# Mutating a nanobody against a Bacteroides protein

The target, a putative transcriptional regulator from Bacteroides thetaiotaomicron: MKDSTLQKLIDDLQQAVHTFFCTIDTGYVYPDEISGINHDIYSQINKLYDRQEEVMTTDQEAALCLALLMGYSVSMYANPEDEEKRKSVLVHSHRVLNSLPSSSLKHQLQDQLLKME

The starting nanobody: QVQLQESGGGLVQAGGSLRLSCAASGRTSSIFAIGWFRQAPGKEREFVATVYVPGGATVYADFVKGRFTLSRDNAKNMVYLQMNSLKPEDTAVYYCGAKAVIRERGLTYGRQYWGQGTQVTVSS

Backbone model:
Amino acid sequence: MKDSTLQKLIDDLQQAVHTFFCTIDTGYVYPDEISGINHDIYSQINKLYDRQEEVMTTDQEAALCLALLMGYSVSMYANPEDEEKRKSVLVHSHRVLNSLPSSSLKHQLQDQLLKME
Amino acid sequence: QVQLQESGGGLVQAGGSLRLSCAASGRTSSIFAIGWFRQAPGKEREFVATVYVPGGATVYADFVKGRFTLSRDNAKNMVYLQMNSLKPEDTAVYYCGAKAVIRERGLTYGRQYWGQGTQVTVSS
Repeated sequence: MKDSTLQKLIDDLQQAVHTFFCTIDTGYVYPDEISGINHDIYSQINKLYDRQEEVMTTDQEAALCLALLMGYSVSMYANPEDEEKRKSVLVHSHRVLNSLPSSSLKHQLQDQLLKME
Repeated sequence: QVQLQESGGGLVQAGGSLRLSCAASGRTSSIFAIGWFRQAPGKEREFVATVYVPGGATVYADFVKGRFTLSRDNAKNMVYLQMNSLKPEDTAVYYCGAKAVIRERGLTYGRQYWGQGTQVTVSS
């Protein structure tokens, strides 16, 4: 599909990060496999970041922030602008946390934020 | 849990060469990628080169254009950056950076570690 839904982009980035960790856990690998997966995560980060104004609910907004933070936690690619984007997502995540009711999603986002600060 | 120490920076004339070293210590078995970044005064830190520990694949920033070579001594937990054909625009503090896998309380995530940096100054 050329035009994926925002929710699909969120889910795909989370899955890509999980896949990255699973691949590392096998301990081994062909030379370009890990770098290829990491580059794909970087591409997914940027696609999702550029569409963050499309969130429809606070829950989706929180899931978007969580996915982006998970991506930034593993990405080794850093164009000069990437630090500004990462900082912006950190600020955004803190604002969303303040408006979330108690939930598994709130706890996950809170935990991810604490590990990245 | 991971400590990184850079060495090898200094002053060099344009066209010259330097070799940077990074020693990793602590819980180094959790490192999945290690490499070099640089930051000029007033600019954002930028990627230079990284090696992925599984498989050994190396990725370079476009501006490197074959001038820099990253290499690794796994037995010593050392990473090296050979910088040739240096230009004044390569002047920056060079940081060794590593990402490690952290697993705690049901979460798995990457954590970034940085060294203190080593100054490289290329005079015209």

The site on the target combines helical residues, including Phe20, Phe21, Ile34, Val74 and Lys115, with loops at Val29 to Pro31 and Ser75 to Asn79. Every structure and outcome here is a computational prediction, with no assay behind it.

Each candidate makes one nanobody mutation in the best design so far and is compared with that design. Residues are numbered sequentially along each chain, not by an antibody scheme.

## 1. Phe32 to Tyr

Phe32, in CDR1, rests against the target's Phe20, Ile24 and Val74. Is Tyr here a gain-of-affinity mutation? No, predicted affinity falls sharply. The model cannot place the complex reliably, perhaps because this greasy patch has no room or partner for a hydroxyl.

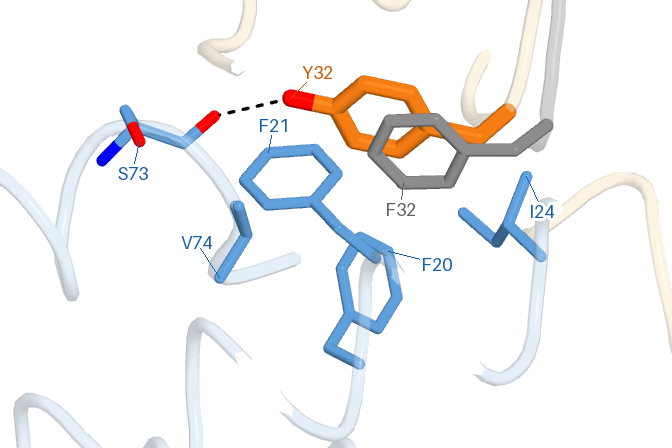
Phe32 to Tyr near Phe20, Ile24 and Val74, with the old side chain gray, the new one orange and target residues blue. These views use one predicted model apiece and draw its polar contacts as dashes; a bond that most other predictions lack is treated as absent in the text.

## 2. Phe32 to Arg

Phe32 still occupies that hydrophobic patch. Is Arg deleterious to binding? Yes, severely so in the prediction. Again no trustworthy binding arrangement emerges. Burying a charge among nonpolar side chains is probably too costly.

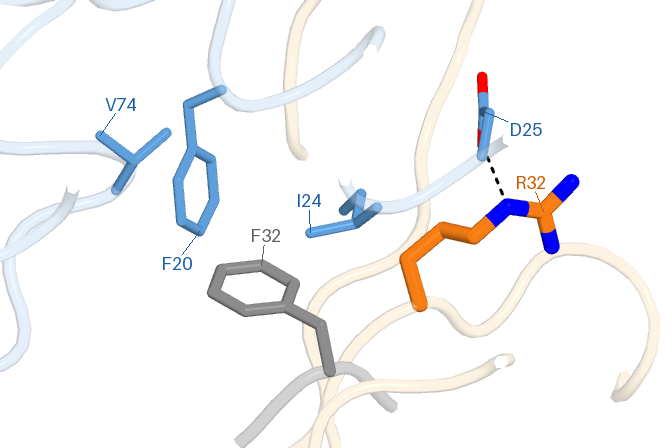
Phe32 to Arg near the target's Phe20, Ile24, Asp25 and Val74.

## 3. Tyr52 to Phe

Tyr52, in CDR2, touches the target's Ile34, Ser35, Asn38 and Met76 and hydrogen-bonds to Asn38. Would the Phe variant bind less well? No, it is predicted to bind far better, and becomes the best design so far.

The ring keeps its neighbors without the hydrogen bond, and the nanobody's Pro54 now reaches the target's Ile34. The hydroxyl may cost more to bury than its bond repays.

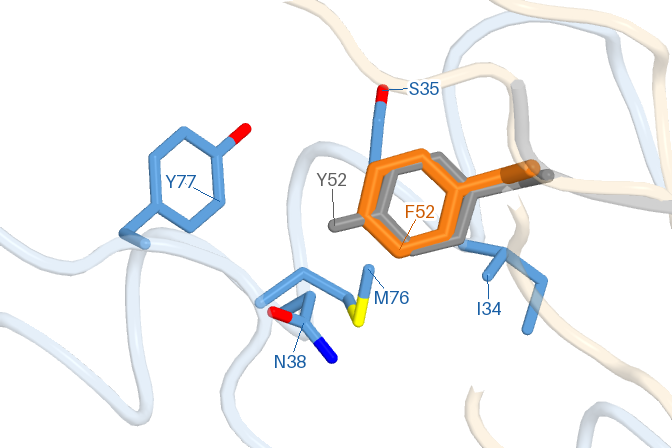
Tyr52 to Phe among the target's Ile34, Ser35, Asn38 and Met76.

## 4. Arg103 to Pro

Arg103, in CDR3, forms a salt bridge with the target's Asp25. Is the Pro variant a poorer binder? Yes, it is modelled as poorer. Proline makes no lasting contact with the target. The lost charge pair is the likely cause, though a stiffer loop could contribute.

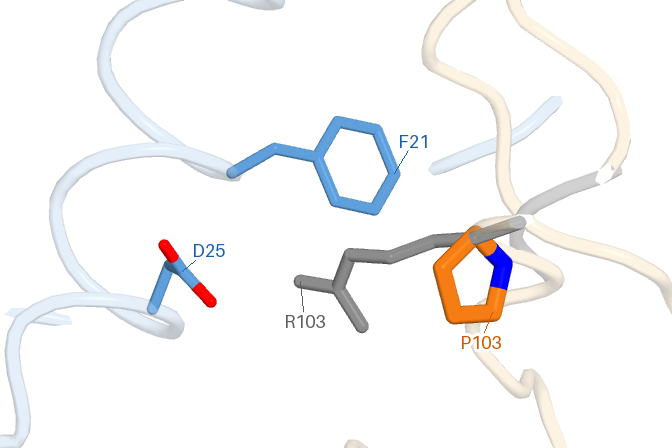
Arg103 to Pro near the target's Phe21 and Asp25.

## 5. Arg105 to Lys

Arg105, in CDR3, lies near the target's Lys115, another positive charge. Does Lys improve affinity? No, computed affinity is about unchanged, and Arg stays. The lysine finds no stable partner, and keeping the charge presumably leaves the electrostatics much as they are.

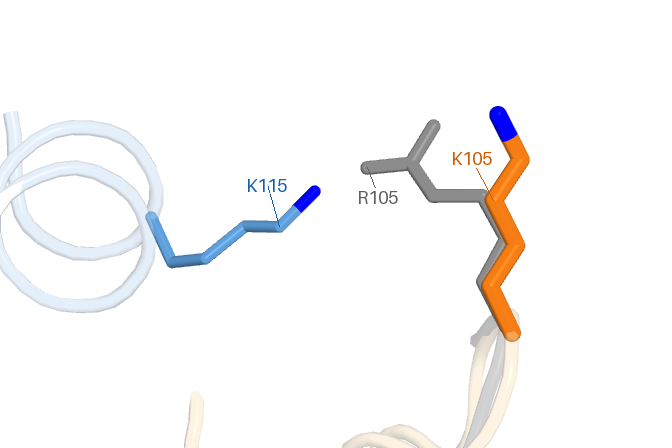
Arg105 to Lys near the target's Lys115.

## 6. Gly55 to Ile

Gly55, in CDR2, only grazes the target's Val29, Tyr30 and Pro31. Is Ile deleterious? Yes, predicted binding suffers greatly.

Isoleucine packs against the target's Val29, Pro31 and Ile34, but the nanobody's Pro54 loses its hold on Val29 and Ile34. The branched side chain may displace its neighbor or distort a turn that needs glycine.

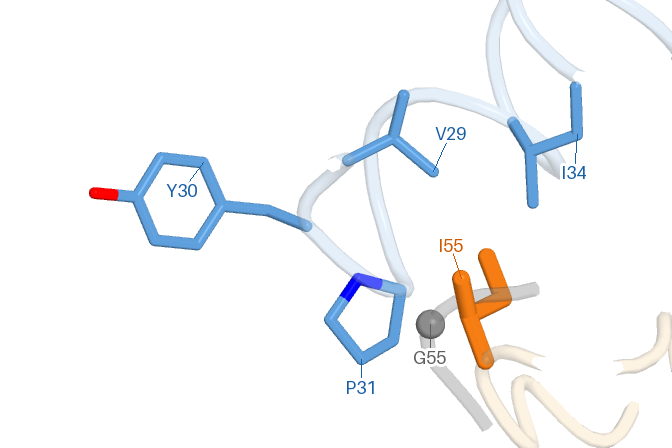
Gly55 to Ile beside the target's Val29, Tyr30, Pro31 and Ile34.

## 7. Gly110 to Asn

Gly110, in CDR3, brushes the target's Phe21, Ser73 and Val74. Would the Asn variant bind less well? Yes, it is expected to bind far less well. The complex has no dependable modelled structure, which suggests that the gap is too tight for asparagine.

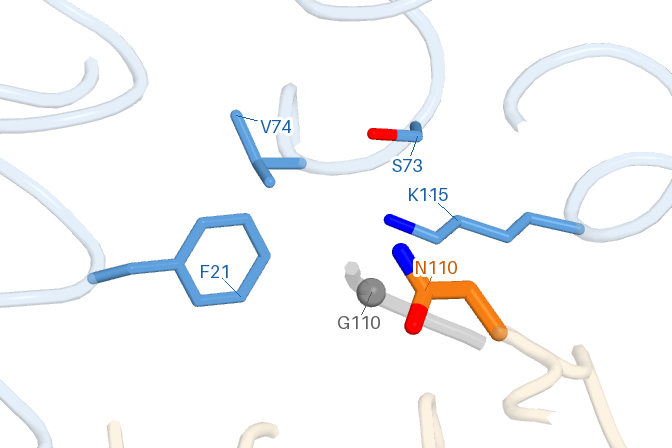
Gly110 to Asn near the target's Phe21, Ser73 and Val74.

## 8. Pro54 to Ser

Pro54, in CDR2, lies against the target's Val29 and Ile34. Is the Ser variant a poorer binder? Yes, the prediction makes it poorer. Serine keeps Val29 but loses Ile34. Proline's nonpolar ring probably suits this surface better and may also steady the loop.

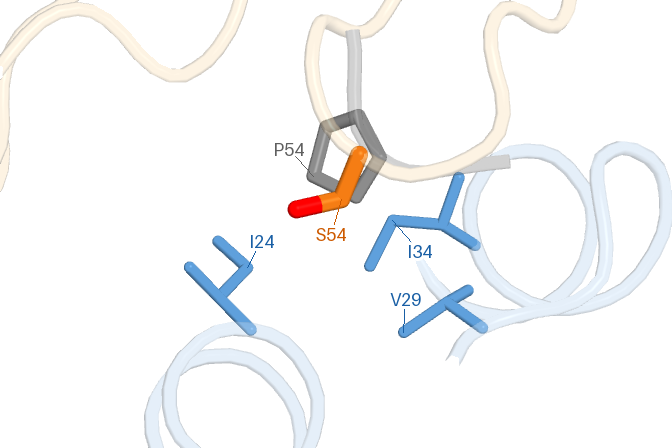
Pro54 to Ser near the target's Val29 and Ile34.

## 9. Thr108 to Leu

Thr108, in CDR3, contacts the target's Phe21. Is Leu a gain-of-affinity mutation? No, it reduces predicted affinity. Leucine still meets Phe21, while the nanobody's Pro54 parts from the target's Ile34. The extra bulk might shift the nanobody, but the contacts give no clear explanation.

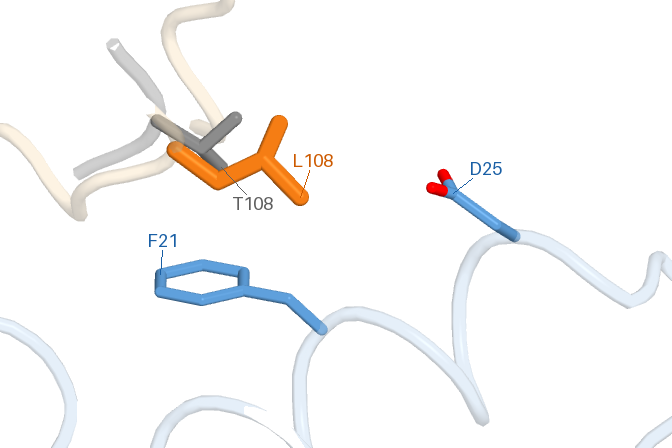
Thr108 to Leu near the target's Phe21 and Asp25.

## 10. Thr50 to Ala

Thr50, in CDR2, touches the target's Met76. Is Ala deleterious? No, it is advantageous in the model, and joins Phe52 in the best design so far.

Alanine keeps the Met76 contact, and the nanobody's Lys99 trades packing against the target's Ser75 for a hydrogen bond to its backbone. A smaller, nonpolar side chain may let this target loop settle more comfortably.

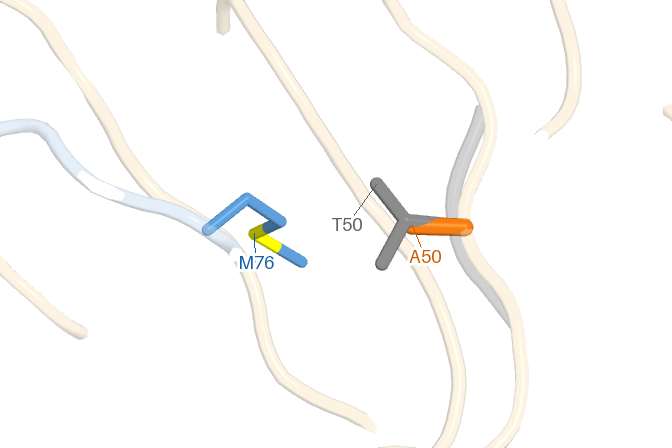
Thr50 to Ala beside the target's Met76.

## 11. Phe52 to Tyr

Phe52 sits among the target's Ile34, Ser35, Asn38 and Met76, now with Ala50 nearby on the nanobody. Would restoring Tyr make the design bind less well? Yes, far less well by prediction.

The hydrogen bond to Asn38 returns, but the nanobody's Ala50 loses Met76 and its Pro54 loses Ile34. The hydroxyl again appears to disturb the surrounding fit.

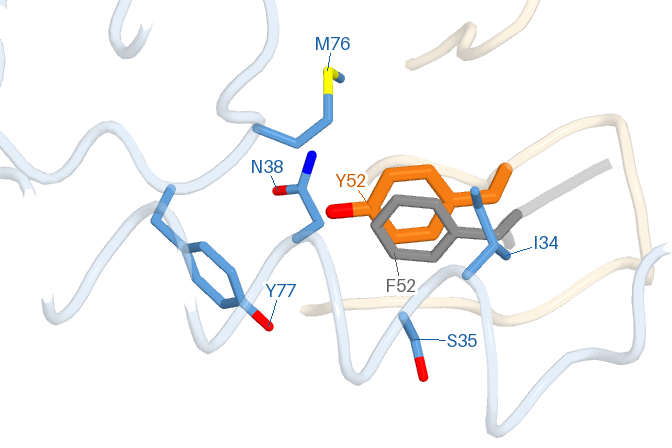
Phe52 to Tyr among the target's Ile34, Ser35, Asn38 and Met76.

## 12. Gly110 to Tyr

Gly110 makes only glancing contact with the target's Phe21, Ser73 and Val74. Is the Tyr variant a poorer binder? Yes, it is computed to be much poorer.

Tyrosine packs against the target's Phe21, Ser73 and Lys115 and forms a backbone hydrogen bond with Lys115. However, the nanobody's Lys99 loses its bond to Ser73, and its Thr108 leaves Phe21. The ring seems to make room by pushing CDR3 out of place.

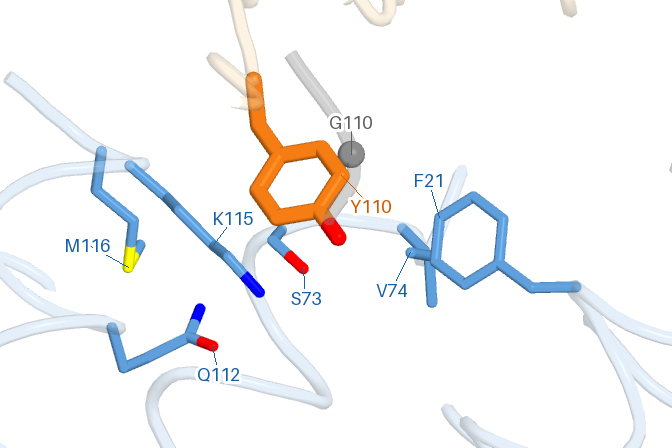
Gly110 to Tyr near the target's Phe21, Ser73, Val74 and Lys115.

## 13. Gly110 to Ala

Gly110 still skims the target's Phe21, Ser73 and Val74. Does Ala improve affinity? No, predicted affinity is about the same, and Gly stays.

The methyl group meets Phe21 and Val74, while the nanobody's Lys99 loses hydrogen bonds to the target's Tyr72 and Ser75. A methyl apparently fits, with gains and losses roughly cancelling.

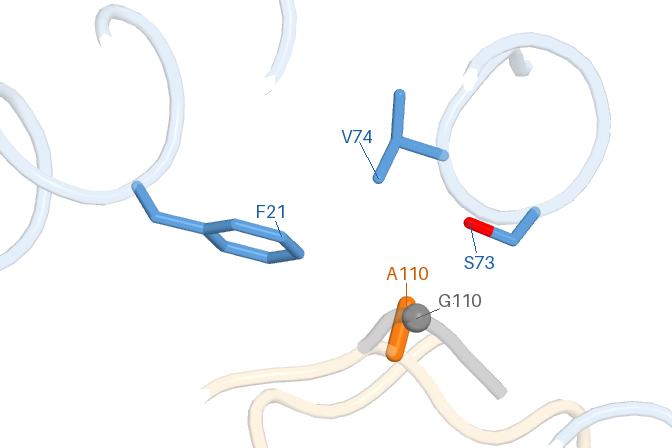
Gly110 to Ala beside the target's Phe21, Ser73 and Val74.

## 14. Phe52 to Leu

The Phe52 ring contacts the target's Ile34, Ser35, Asn38 and Met76. Is Leu deleterious? Yes, strongly so in the model.

Leucine touches the same residues, but framework contacts disappear: the nanobody's Phe37 leaves the target's Met76, and its Glu44 and Glu46 leave Pro80. Hydrophobicity alone seems insufficient without the ring's size and flat shape.

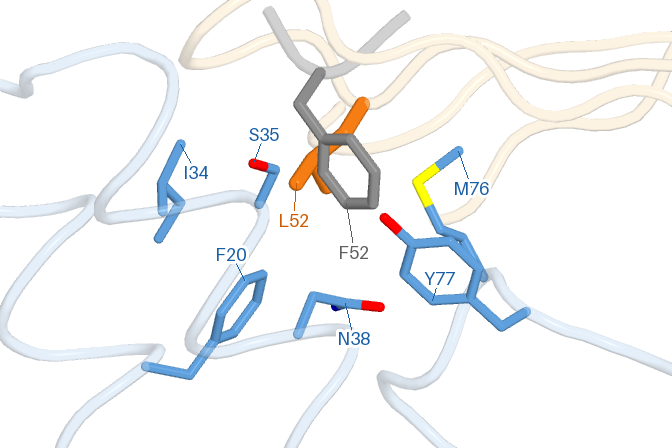
Phe52 to Leu among the target's Ile34, Ser35, Asn38 and Met76.

## 15. Phe52 to His

Phe52 remains between the target's Met76 and the helix bearing Ile34, Ser35 and Asn38. Would the His variant bind less well? Yes, predicted binding is far weaker.

Histidine keeps these neighbors, but the nanobody's Phe37 again loses Met76. A smaller, polar ring probably fills the space poorly and is harder to bury.

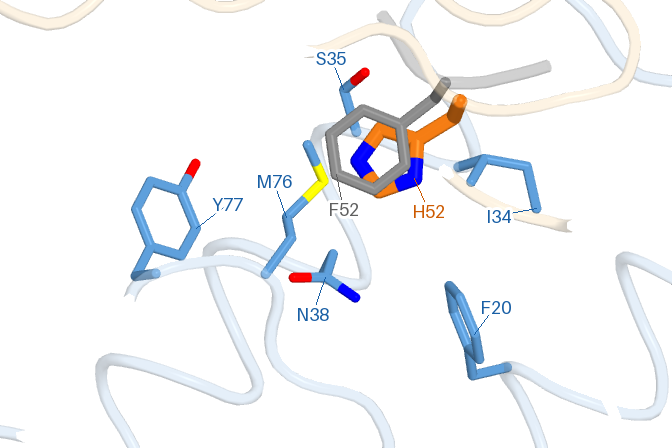
Phe52 to His among the target's Ile34, Ser35, Asn38 and Met76.

## 16. Arg105 to Glu

In the best design so far, Arg105 has no persistent contact with the target. Is the Glu variant a poorer binder? No, it is predicted to be a better one, and the mutation is carried forward.

Glutamate lightly touches the target's Lys115, without a salt bridge, and the nanobody's Leu107 gains contact with the target's Asp111. Since Lys here is neutral in effect, the benefit plausibly comes from reversing the charge near Lys115.

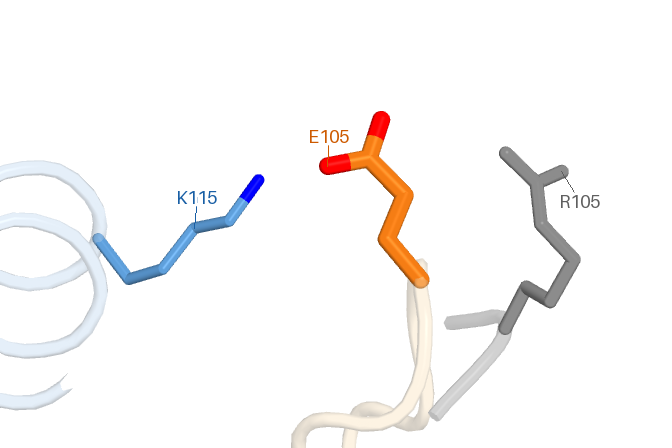
Arg105 to Glu near the target's Lys115.

## 17. Ala57 to His

Ala57, in CDR2, just reaches the target's Pro31, Asp32 and Ser35. Is His a gain-of-affinity mutation? No, computed affinity is essentially unchanged, and Ala stays. Histidine packs against these residues and hydrogen-bonds to Ser35, but the new contacts may only repay the water they displace.

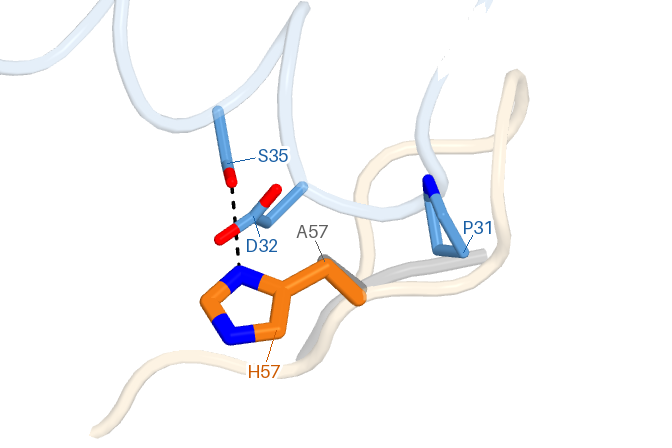
Ala57 to His beside the target's Pro31, Asp32 and Ser35.

## The final design and what the target wants

The best design overall carries Thr50 to Ala, Tyr52 to Phe and Arg105 to Glu. Its interface is modelled with confidence, and it is predicted to bind far better than the starting nanobody.

Its sequence: QVQLQESGGGLVQAGGSLRLSCAASGRTSSIFAIGWFRQAPGKEREFVAAVFVPGGATVYADFVKGRFTLSRDNAKNMVYLQMNSLKPEDTAVYYCGAKAVIREEGLTYGRQYWGQGTQVTVSS

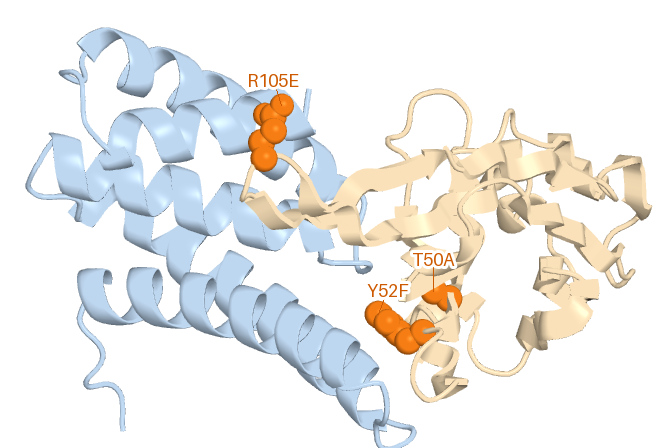
The final complex, with the target pale blue, the nanobody pale orange and the side chains that differ from the start as orange spheres.

The predictions favor phenylalanine at two nanobody positions: 32, against the target's Phe20, Ile24 and Val74, and 52, between its Ile34 and Met76. Around them, they prefer a small Ala50 beside the target's Met76 and Pro54 against its Ile34.

In CDR3, they favor Arg103 paired with the target's Asp25 and an acidic residue at 105 near its Lys115. The nanobody's Lys99 bonds to the target backbone at Tyr72, Ser73 and Ser75, and its Glu104 pairs with Lys115, though no candidate tests either position.

The predictions argue against polar replacements for either phenylalanine, leucine at 52 or 108, and added bulk at Gly55. Position 110 appears to accept only a very small residue, Gly or Ala. Throughout, a new contact or hydrogen bond does not guarantee better predicted binding, especially when neighboring residues lose theirs.